Reading replacements in a minibinder for an N-acetyltransferase

The starting design is a 70-residue minibinder with three helices: MTPFEERLADIFRRRGLTDPAEIARLVSTVRARYRRRRRARRRGIPADDDLTEAQAERLINDLIGYYIII

Its target is an N-acetyltransferase from Actinomycetes: MINAAAVAATPTLTGERIRLVPLGPQHSDAVFESLSDPESARLTGTHRTFTRAEIDAYCASRAEQDDRLDWAIEDAVTGRYAGGISVNDIDADNETGGFRIDLVESYRGRGIGPEAVALMLGYLFDEVGLHRVGLEVYAFNPRAQRSYEKAGFVVEGRLPEALLWDGERVDTILMGQLRSDWQARRARRAGQTGDERGPEASSTSSVQRARPG

Folding the sequences together gives this model.
């Protein structure tokens, strides 16, 4: 049984280079600007644009939600908005959830994405009690797929031609990770010494999308 | 148009959407997602017309979070 209080209480999670802070009204400017980036839209398969009023309402409402987690990723040194990471489609009966992440362009390729995912997975597996976490990544984003593989996700399936973008059909790749596998990897890392803390391998610029309704 | 659908459309208009075809598609999407949630939960969830304004706003905000990465 998952911890419903842990879903409702989106805590700040502190890493080395970033903090995951609860998404709120103070992030509206940065969220709106980040959604203007055409490459972000492409990598996430996002077909619509949003008004400022829509984003303001969304950011203002996050403290009241109890069925998903929404974080801003903030640079731990400067406090600047580096991106967003959200957990959605939480299924309490099956103890599963999905997540999405996107980074502001200037923060990609600096190890920020992997650190954000690791902080989120620790919370989801240890505090929320999810059994598995899933994601979708589009075939034109192999950098993100490789980043997720390094984070312990494995390919579980492929939806051929499920995305239509700029007149082209693109496969959706399904990936997942089990709590037991995550715990085993963490135990191996804890038993090792040396340079494996906080690798600066890659950023993640893809998101999990549920299919349009 | 049902009262539920009209309430959703009004919220979209107040948030600055102007294209009636786009609003209609978004309203249909929100309703489809809501009905899917009702069927999946097995617990008593309000009928479409019993939702408050605040509940309708939450449904629309959840749709935004579905499409964006944050």
């Amino acid at each position: 049984m998952i911890n419903a209080a842990a879903v409702a209480a989106t805590p700040t999670l502190t890493g080395e280079r970033i903090r995951l802070v609860p998404l709120g009204p103070q992030h509206s400017d940065a969220v709106f600007e980040s959604l203007s980036d055409p490459e972000s839209a492409r990598l996430t398969g996002t077909h619509r644009t949003f008004t400022r009023a829509e984003i303001d309402a969304y950011c203002a409402s996050r403290a009241e939600q109890d069925d998903r987690l929404d974080w801003a990723i903030e640079d731990a040194v400067t406090g600047r908005y580096a991106g967003g990471i959200s957990v959605n489609d939480i299924d309490a009966d099956n103890e599963t959830g999905g997540f999405r992440i996107d980074l502001v362009e200037s923060y990609r390729g600096r190890g920020i994405g992997p650190e954000a995912v690791a902080l989120m997975l620790g919370y989801l597996f240890d505090e929320v009690g999810l059994h598995r976490v899933g994601l979708e990544v589009y075939a034109f984003n192999p950098r993100a797929q490789r980043s997720y593989e390094k984070a312990g996700f494995v390919v579980e399936g492929r939806l051929p031609e499920a995305l239509l973008w700029d007149g082209e059909r693109v496969d959706t790749i399904l990936m997942g990770q089990l709590r037991s596998d995550w715990q085993a990897r963490r135990a191996r890392r804890a038993g090792q010494t040396g340079d494996e803390r906080g690798p600066e391998a890659s950023s993640t610029s893809s998101v999990q999308r549920a299919r349009p309704g | 148009m049902t009262p539920f659908e009209e309430r959703l459309a009004d919220i979209f208009r107040r948030r600055g959407l102007t294209d009636p075809a786009e609003i209609a598609r978004l309203v249909s999407t929100v309703r489809a997602r809501y009905r899917r949630r009702r069927r999946a939960r097995r617990r008593g969830i309000p009928a479409d017309d019993d939702l408050t304004e605040a509940q309708a706003e939450r449904l629309i905000n959840d749709l935004i979070g579905y499409y964006i990465i944050i």

All structures and binding outcomes here come from computation, not measurement. The binder's third helix lays I64 and Y67 against target F50, with I64 also reaching target E54 and Y58. Binder R15 and L17 rest on target E54, and binder L26 on target R48. Each mutant alters the binder and is compared with the reference, the best design so far.

Might Y66->R be expected to bind the target more poorly? Prediction: No, binding should be similar. Tyrosine only grazes target R68 and R100. In a shifted pose, arginine forms a salt bridge with target D89 but sits near the positive R100, so attraction and repulsion may cancel. The reference stands.

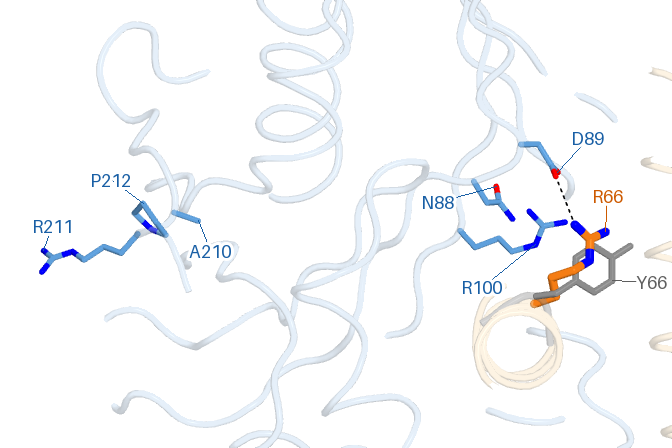
Y66->R near target D89 and R100, with the old side chain gray, the new one orange and target residues blue. Dashes in these pictures mark polar contacts in a single prediction; the text goes by what most predictions agree on, which may be fewer bonds.

So if I introduce L26->D/I69->L, does binding go down? Prediction: No, it goes up. Aspartate turns a packing contact with target R48 into a salt bridge, and binder E22 adds another. Leucine rests on target R100, whereas isoleucine only brushed target I101 and D102. Either replacement could be responsible, and this mutant becomes the reference.

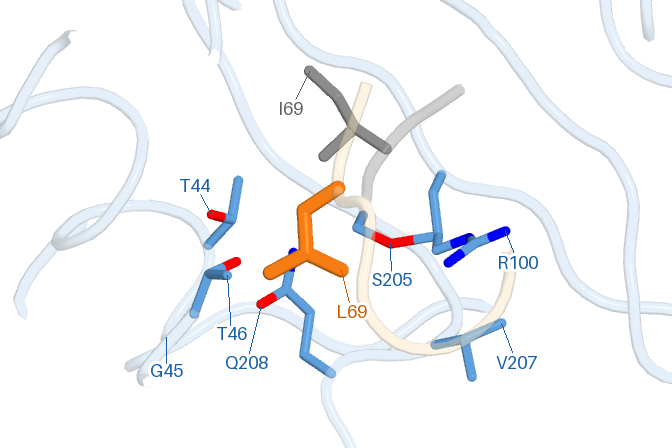
I69->L with target T44, T46 and R100.

True or false: L17->H/G65->Y would boost affinity. Prediction: False, affinity falls sharply. Loop residue L17 loses its defined place on target E54, and G65 its backbone hydrogen bond to target R100, as the mutant cannot be placed reliably at all. A ring may not fit where glycine sits, though histidine could share the blame.

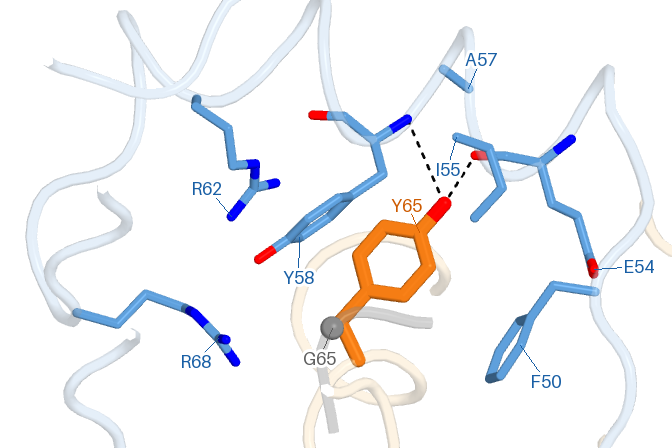
G65->Y with target F50, Y58 and R68.

Might R33->K be expected to bind more poorly? Prediction: Yes, poorer binding is expected. This second-helix arginine just reaches target P212 and G213, and lysine makes no lasting contact. So small a change hardly explains the result.

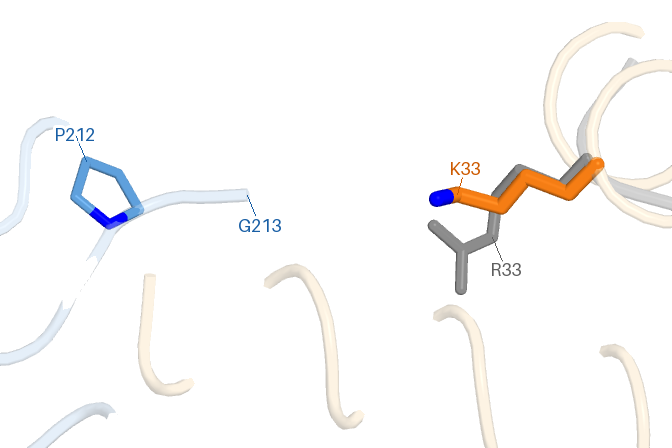
R33->K beside target P212 and G213.

If I introduce F12->Y/Y66->F, does binding go down? Prediction: Yes, it drops. Either ring at first-helix position 12 only skims target R48 and E54. Phenylalanine 66 keeps the backbone hydrogen bond to target R100 and trades packing on target P212 for R100, V207 and R209. These contacts offer no clear cause.

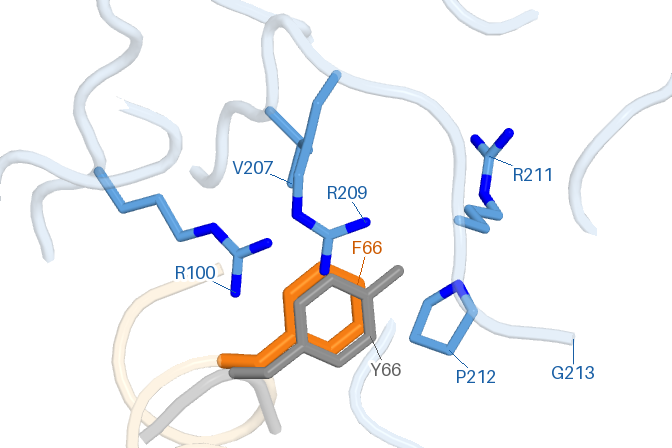
Y66->F with target R100, V207 and R209.

True or false: D62->L would boost affinity. Prediction: False, affinity goes down. Leucine removes a like-charge pairing with target D67, but gives up a hydrogen bond to target Q65, and binder E22 loses its salt bridge. This polar patch seems to suit a polar side chain.

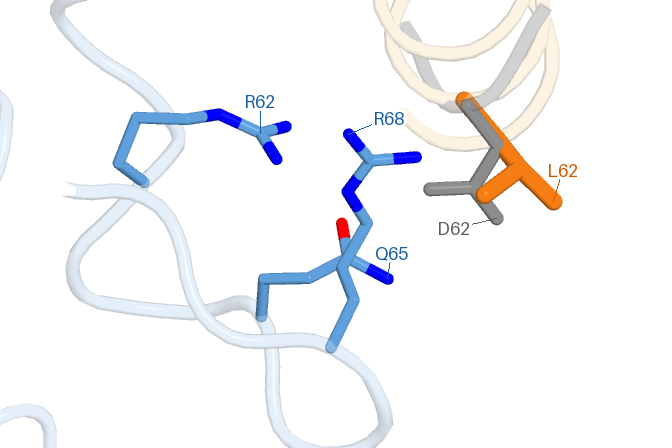
D62->L with target R62, Q65 and R68.

Might G65->P/L69->I be expected to bind more poorly? Prediction: Yes, much more poorly. The pose shifts, position 65 loses its backbone hydrogen bond to target R100, position 69 comes off that arginine, and binder I68 leaves target Y58. Proline, which has no backbone NH and disrupts helices, is the likelier cause.

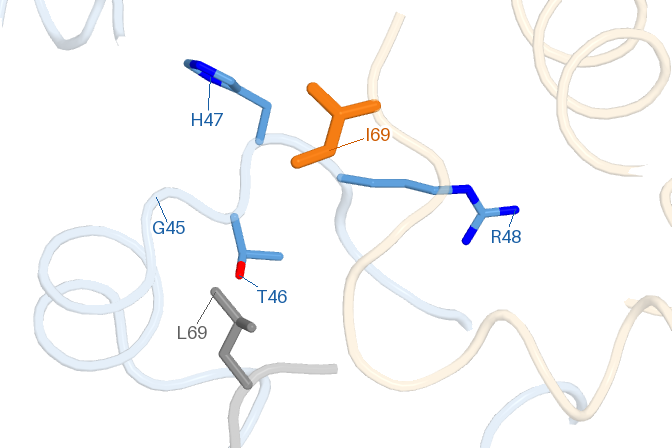
L69->I near target T46 and R48, with the old binder overlaid on the new pose.

If I introduce I70->T, does binding go down? Prediction: No, it holds steady. The terminal isoleucine is only loosely against target R100, and threonine is just as loose among target T44, T46, R100 and Y138. A hydrophobic side chain seems unnecessary here. The reference is unchanged.

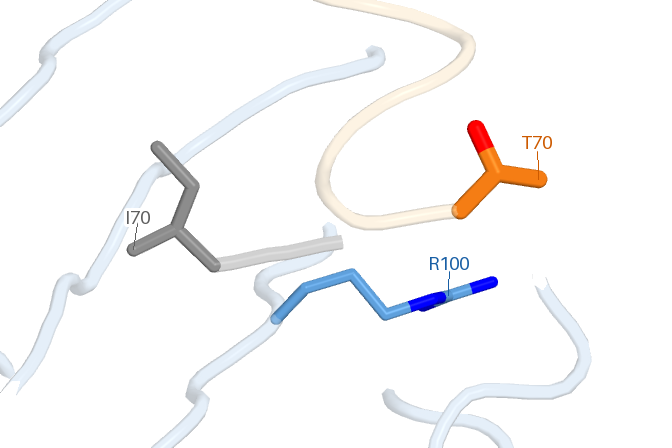
I70->T near target R100, with the old binder overlaid on the new pose.

True or false: R58->A/L69->I would boost affinity. Prediction: False, affinity stays level. Alanine removes the third helix's salt bridge to target D66, while position 69 moves from target R100 onto T44 and D102. Isoleucine appears tolerable, strengthening the case against proline at 65. Neither replacement is kept.

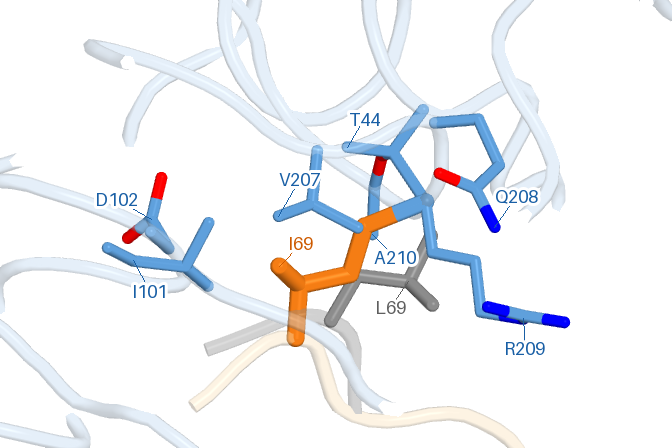
L69->I with target T44, I101 and D102.

Might L17->R/I70->V be expected to bind more poorly? Prediction: Yes, it should bind less well. Arginine keeps leucine's packing on target E54, adding a salt bridge there and a hydrogen bond to the target T49 backbone. Valine moves position 70 onto target D102. Binder E22 loses its salt bridge, but so it does in the preceding, neutral mutant, leaving the decline unexplained.

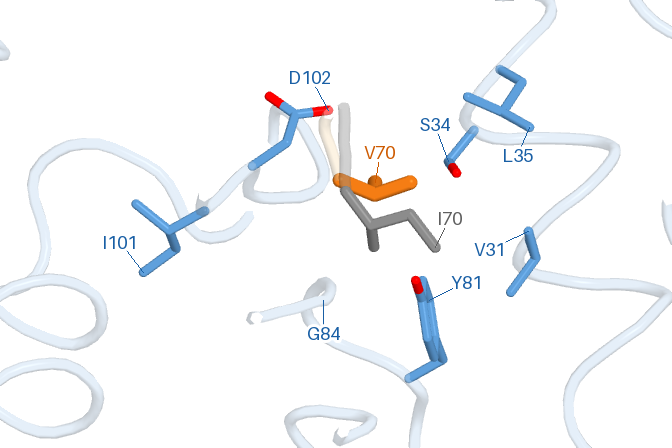
I70->V with target G84, I101 and D102.

So if I introduce R15->Y, does binding go down? Prediction: Yes, it drops. Tyrosine retains the backbone hydrogen bond to target T51 and the packing on target E54, and also reaches target A57. The added packing may not repay the loss of a positive charge beside that glutamate.

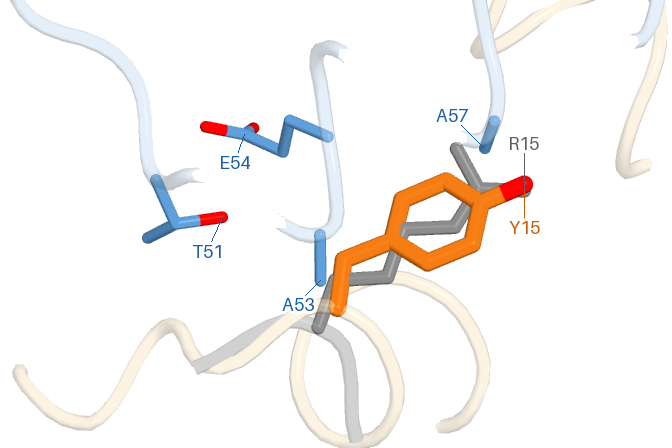
R15->Y with target T51, E54 and A57.

True or false: I64->A/Y67->F would boost affinity. Prediction: False, affinity drops steeply. Alanine scarcely reaches target F50 and Y58, which isoleucine covers, while phenylalanine keeps tyrosine's packing on target R48 and F50. Lost hydrophobic bulk is the probable cause, although the missing hydroxyl is not tested alone.

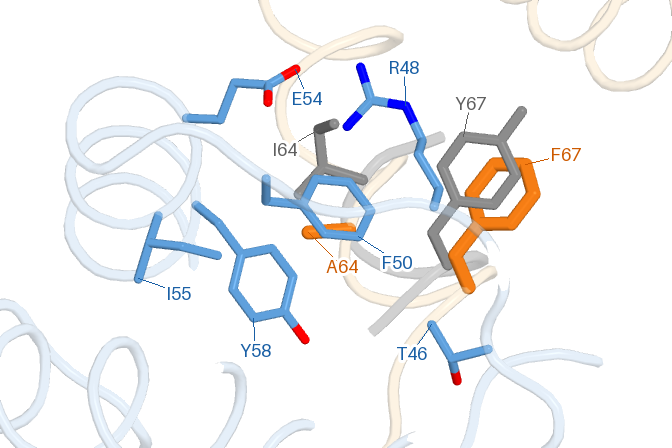
I64->A/Y67->F with target R48, F50 and Y58.

Might R15->Y/R37->K be expected to bind more poorly? Prediction: Yes, weaker binding is expected. Tyrosine spreads over target A53, E54 and A57, and lysine gives up the second helix's faint contact with target D67. Since R15->Y is already unfavorable alone, lysine need not be at fault.

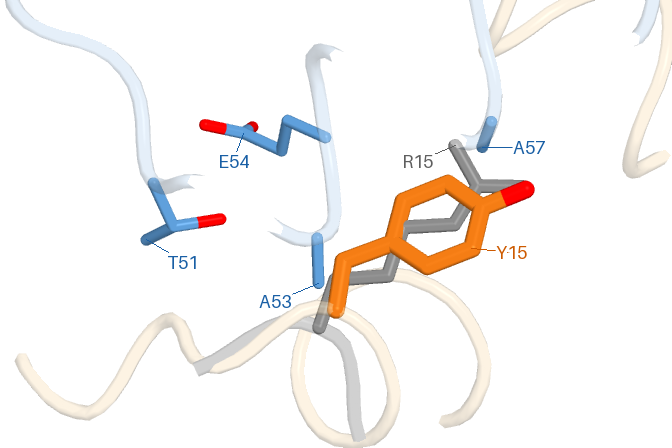
R15->Y with target T51, A53, E54 and A57.

If I introduce N61->D/G65->E, does binding go down? Prediction: Yes, by a lot. Aspartate turns packing on target S61 into a hydrogen bond and leans on target Y58. Glutamate forms salt bridges with target R68 and R100 and a hydrogen bond to target N88. Yet glycine's backbone bond is gone and binder I68 leaves target Y58, as with proline, suggesting that a side chain at 65 unseats the helix.

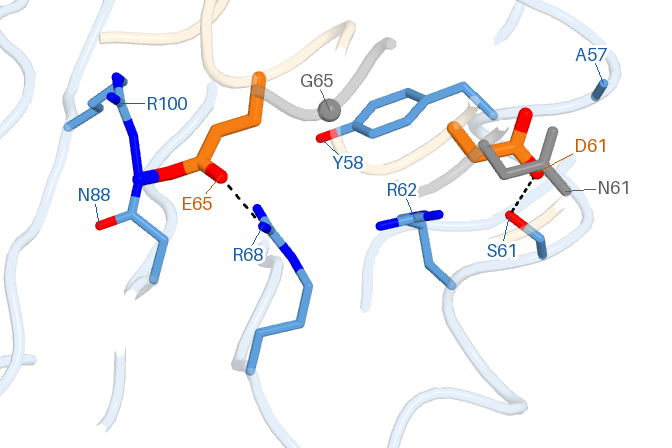
N61->D/G65->E with target S61, R68, N88 and R100.

True or false: I70->Q would boost affinity. Prediction: True, affinity goes up. A glancing contact with target R100 becomes a backbone hydrogen bond, and binder I64 regains target E54, although binder E22 loses its salt bridge. Glutamine, longer and more flexible than isoleucine or threonine, may let the tail settle better. This mutant becomes the reference.

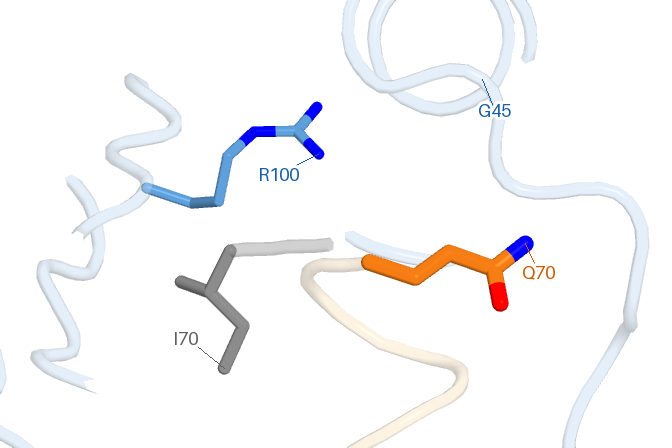
I70->Q with target G45 and R100, with the old binder overlaid on the new pose.

Might F12->Y/R58->K be expected to bind more poorly? Prediction: No, it should bind better. Position 12 stays at the fringe of target R48 and E54. Lysine swaps arginine's salt bridge to target D66 for one to target D67, plus a hydrogen bond to target Q65. The pose shifts, restoring binder E22's salt bridge and bringing binder R41 to target I90 and D91. The contacts point toward lysine without isolating it, and both replacements are kept.

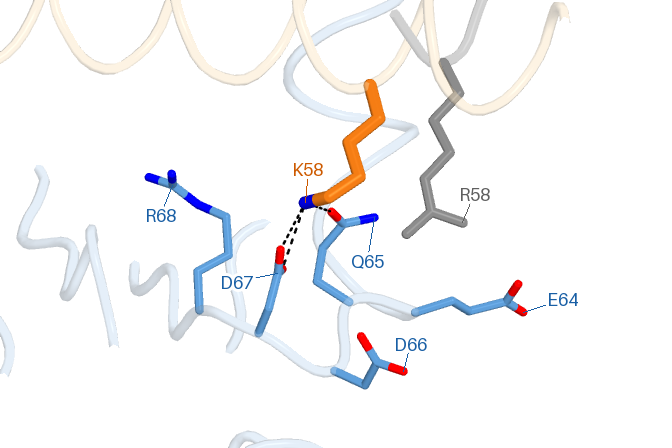
R58->K with target Q65, D66 and D67.

The best design carries F12->Y/L26->D/R58->K/I69->L/I70->Q and is predicted to bind far better than the start, through a confidently modelled interface: MTPFEERLADIYRRRGLTDPAEIARDVSTVRARYRRRRRARRRGIPADDDLTEAQAEKLINDLIGYYILQ

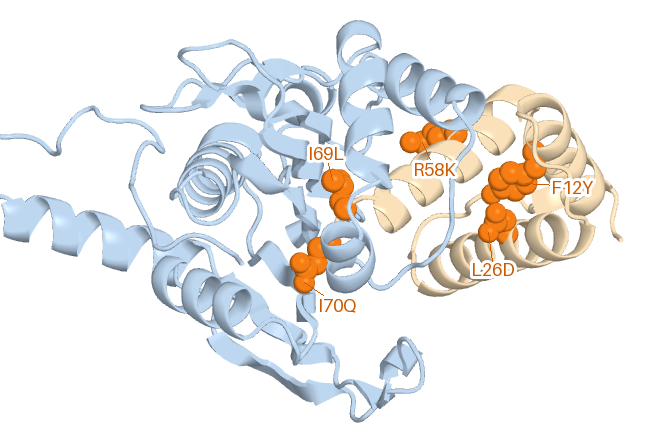
The final complex, with the target pale blue, the binder pale orange and side chains that differ from the start as orange spheres.

The predictions favor a hydrophobic center, with binder I64, Y67 and I68 around target F50, and I64 and I68 also covering target Y58. They favor glycine at 65, since every mutant replacing it fares far worse, though always with a second replacement. In the tail, they favor L69 against target R100 and I101, and a long polar residue at 70, where glutamine ends up hydrogen bonding to target N141 and the target L43 backbone.

Around that center, the predictions favor complementary charge: binder E22 and D26 at target R48, R15 near target E54, K58 at target D67, and D62, which finally pairs with target R62 and R68. They argue against shrinking I64, filling position 65, putting tyrosine at 15 or leucine at 62, and shortening R33 to lysine. New salt bridges alone do not ensure better predicted binding, particularly when the third helix loses its packing.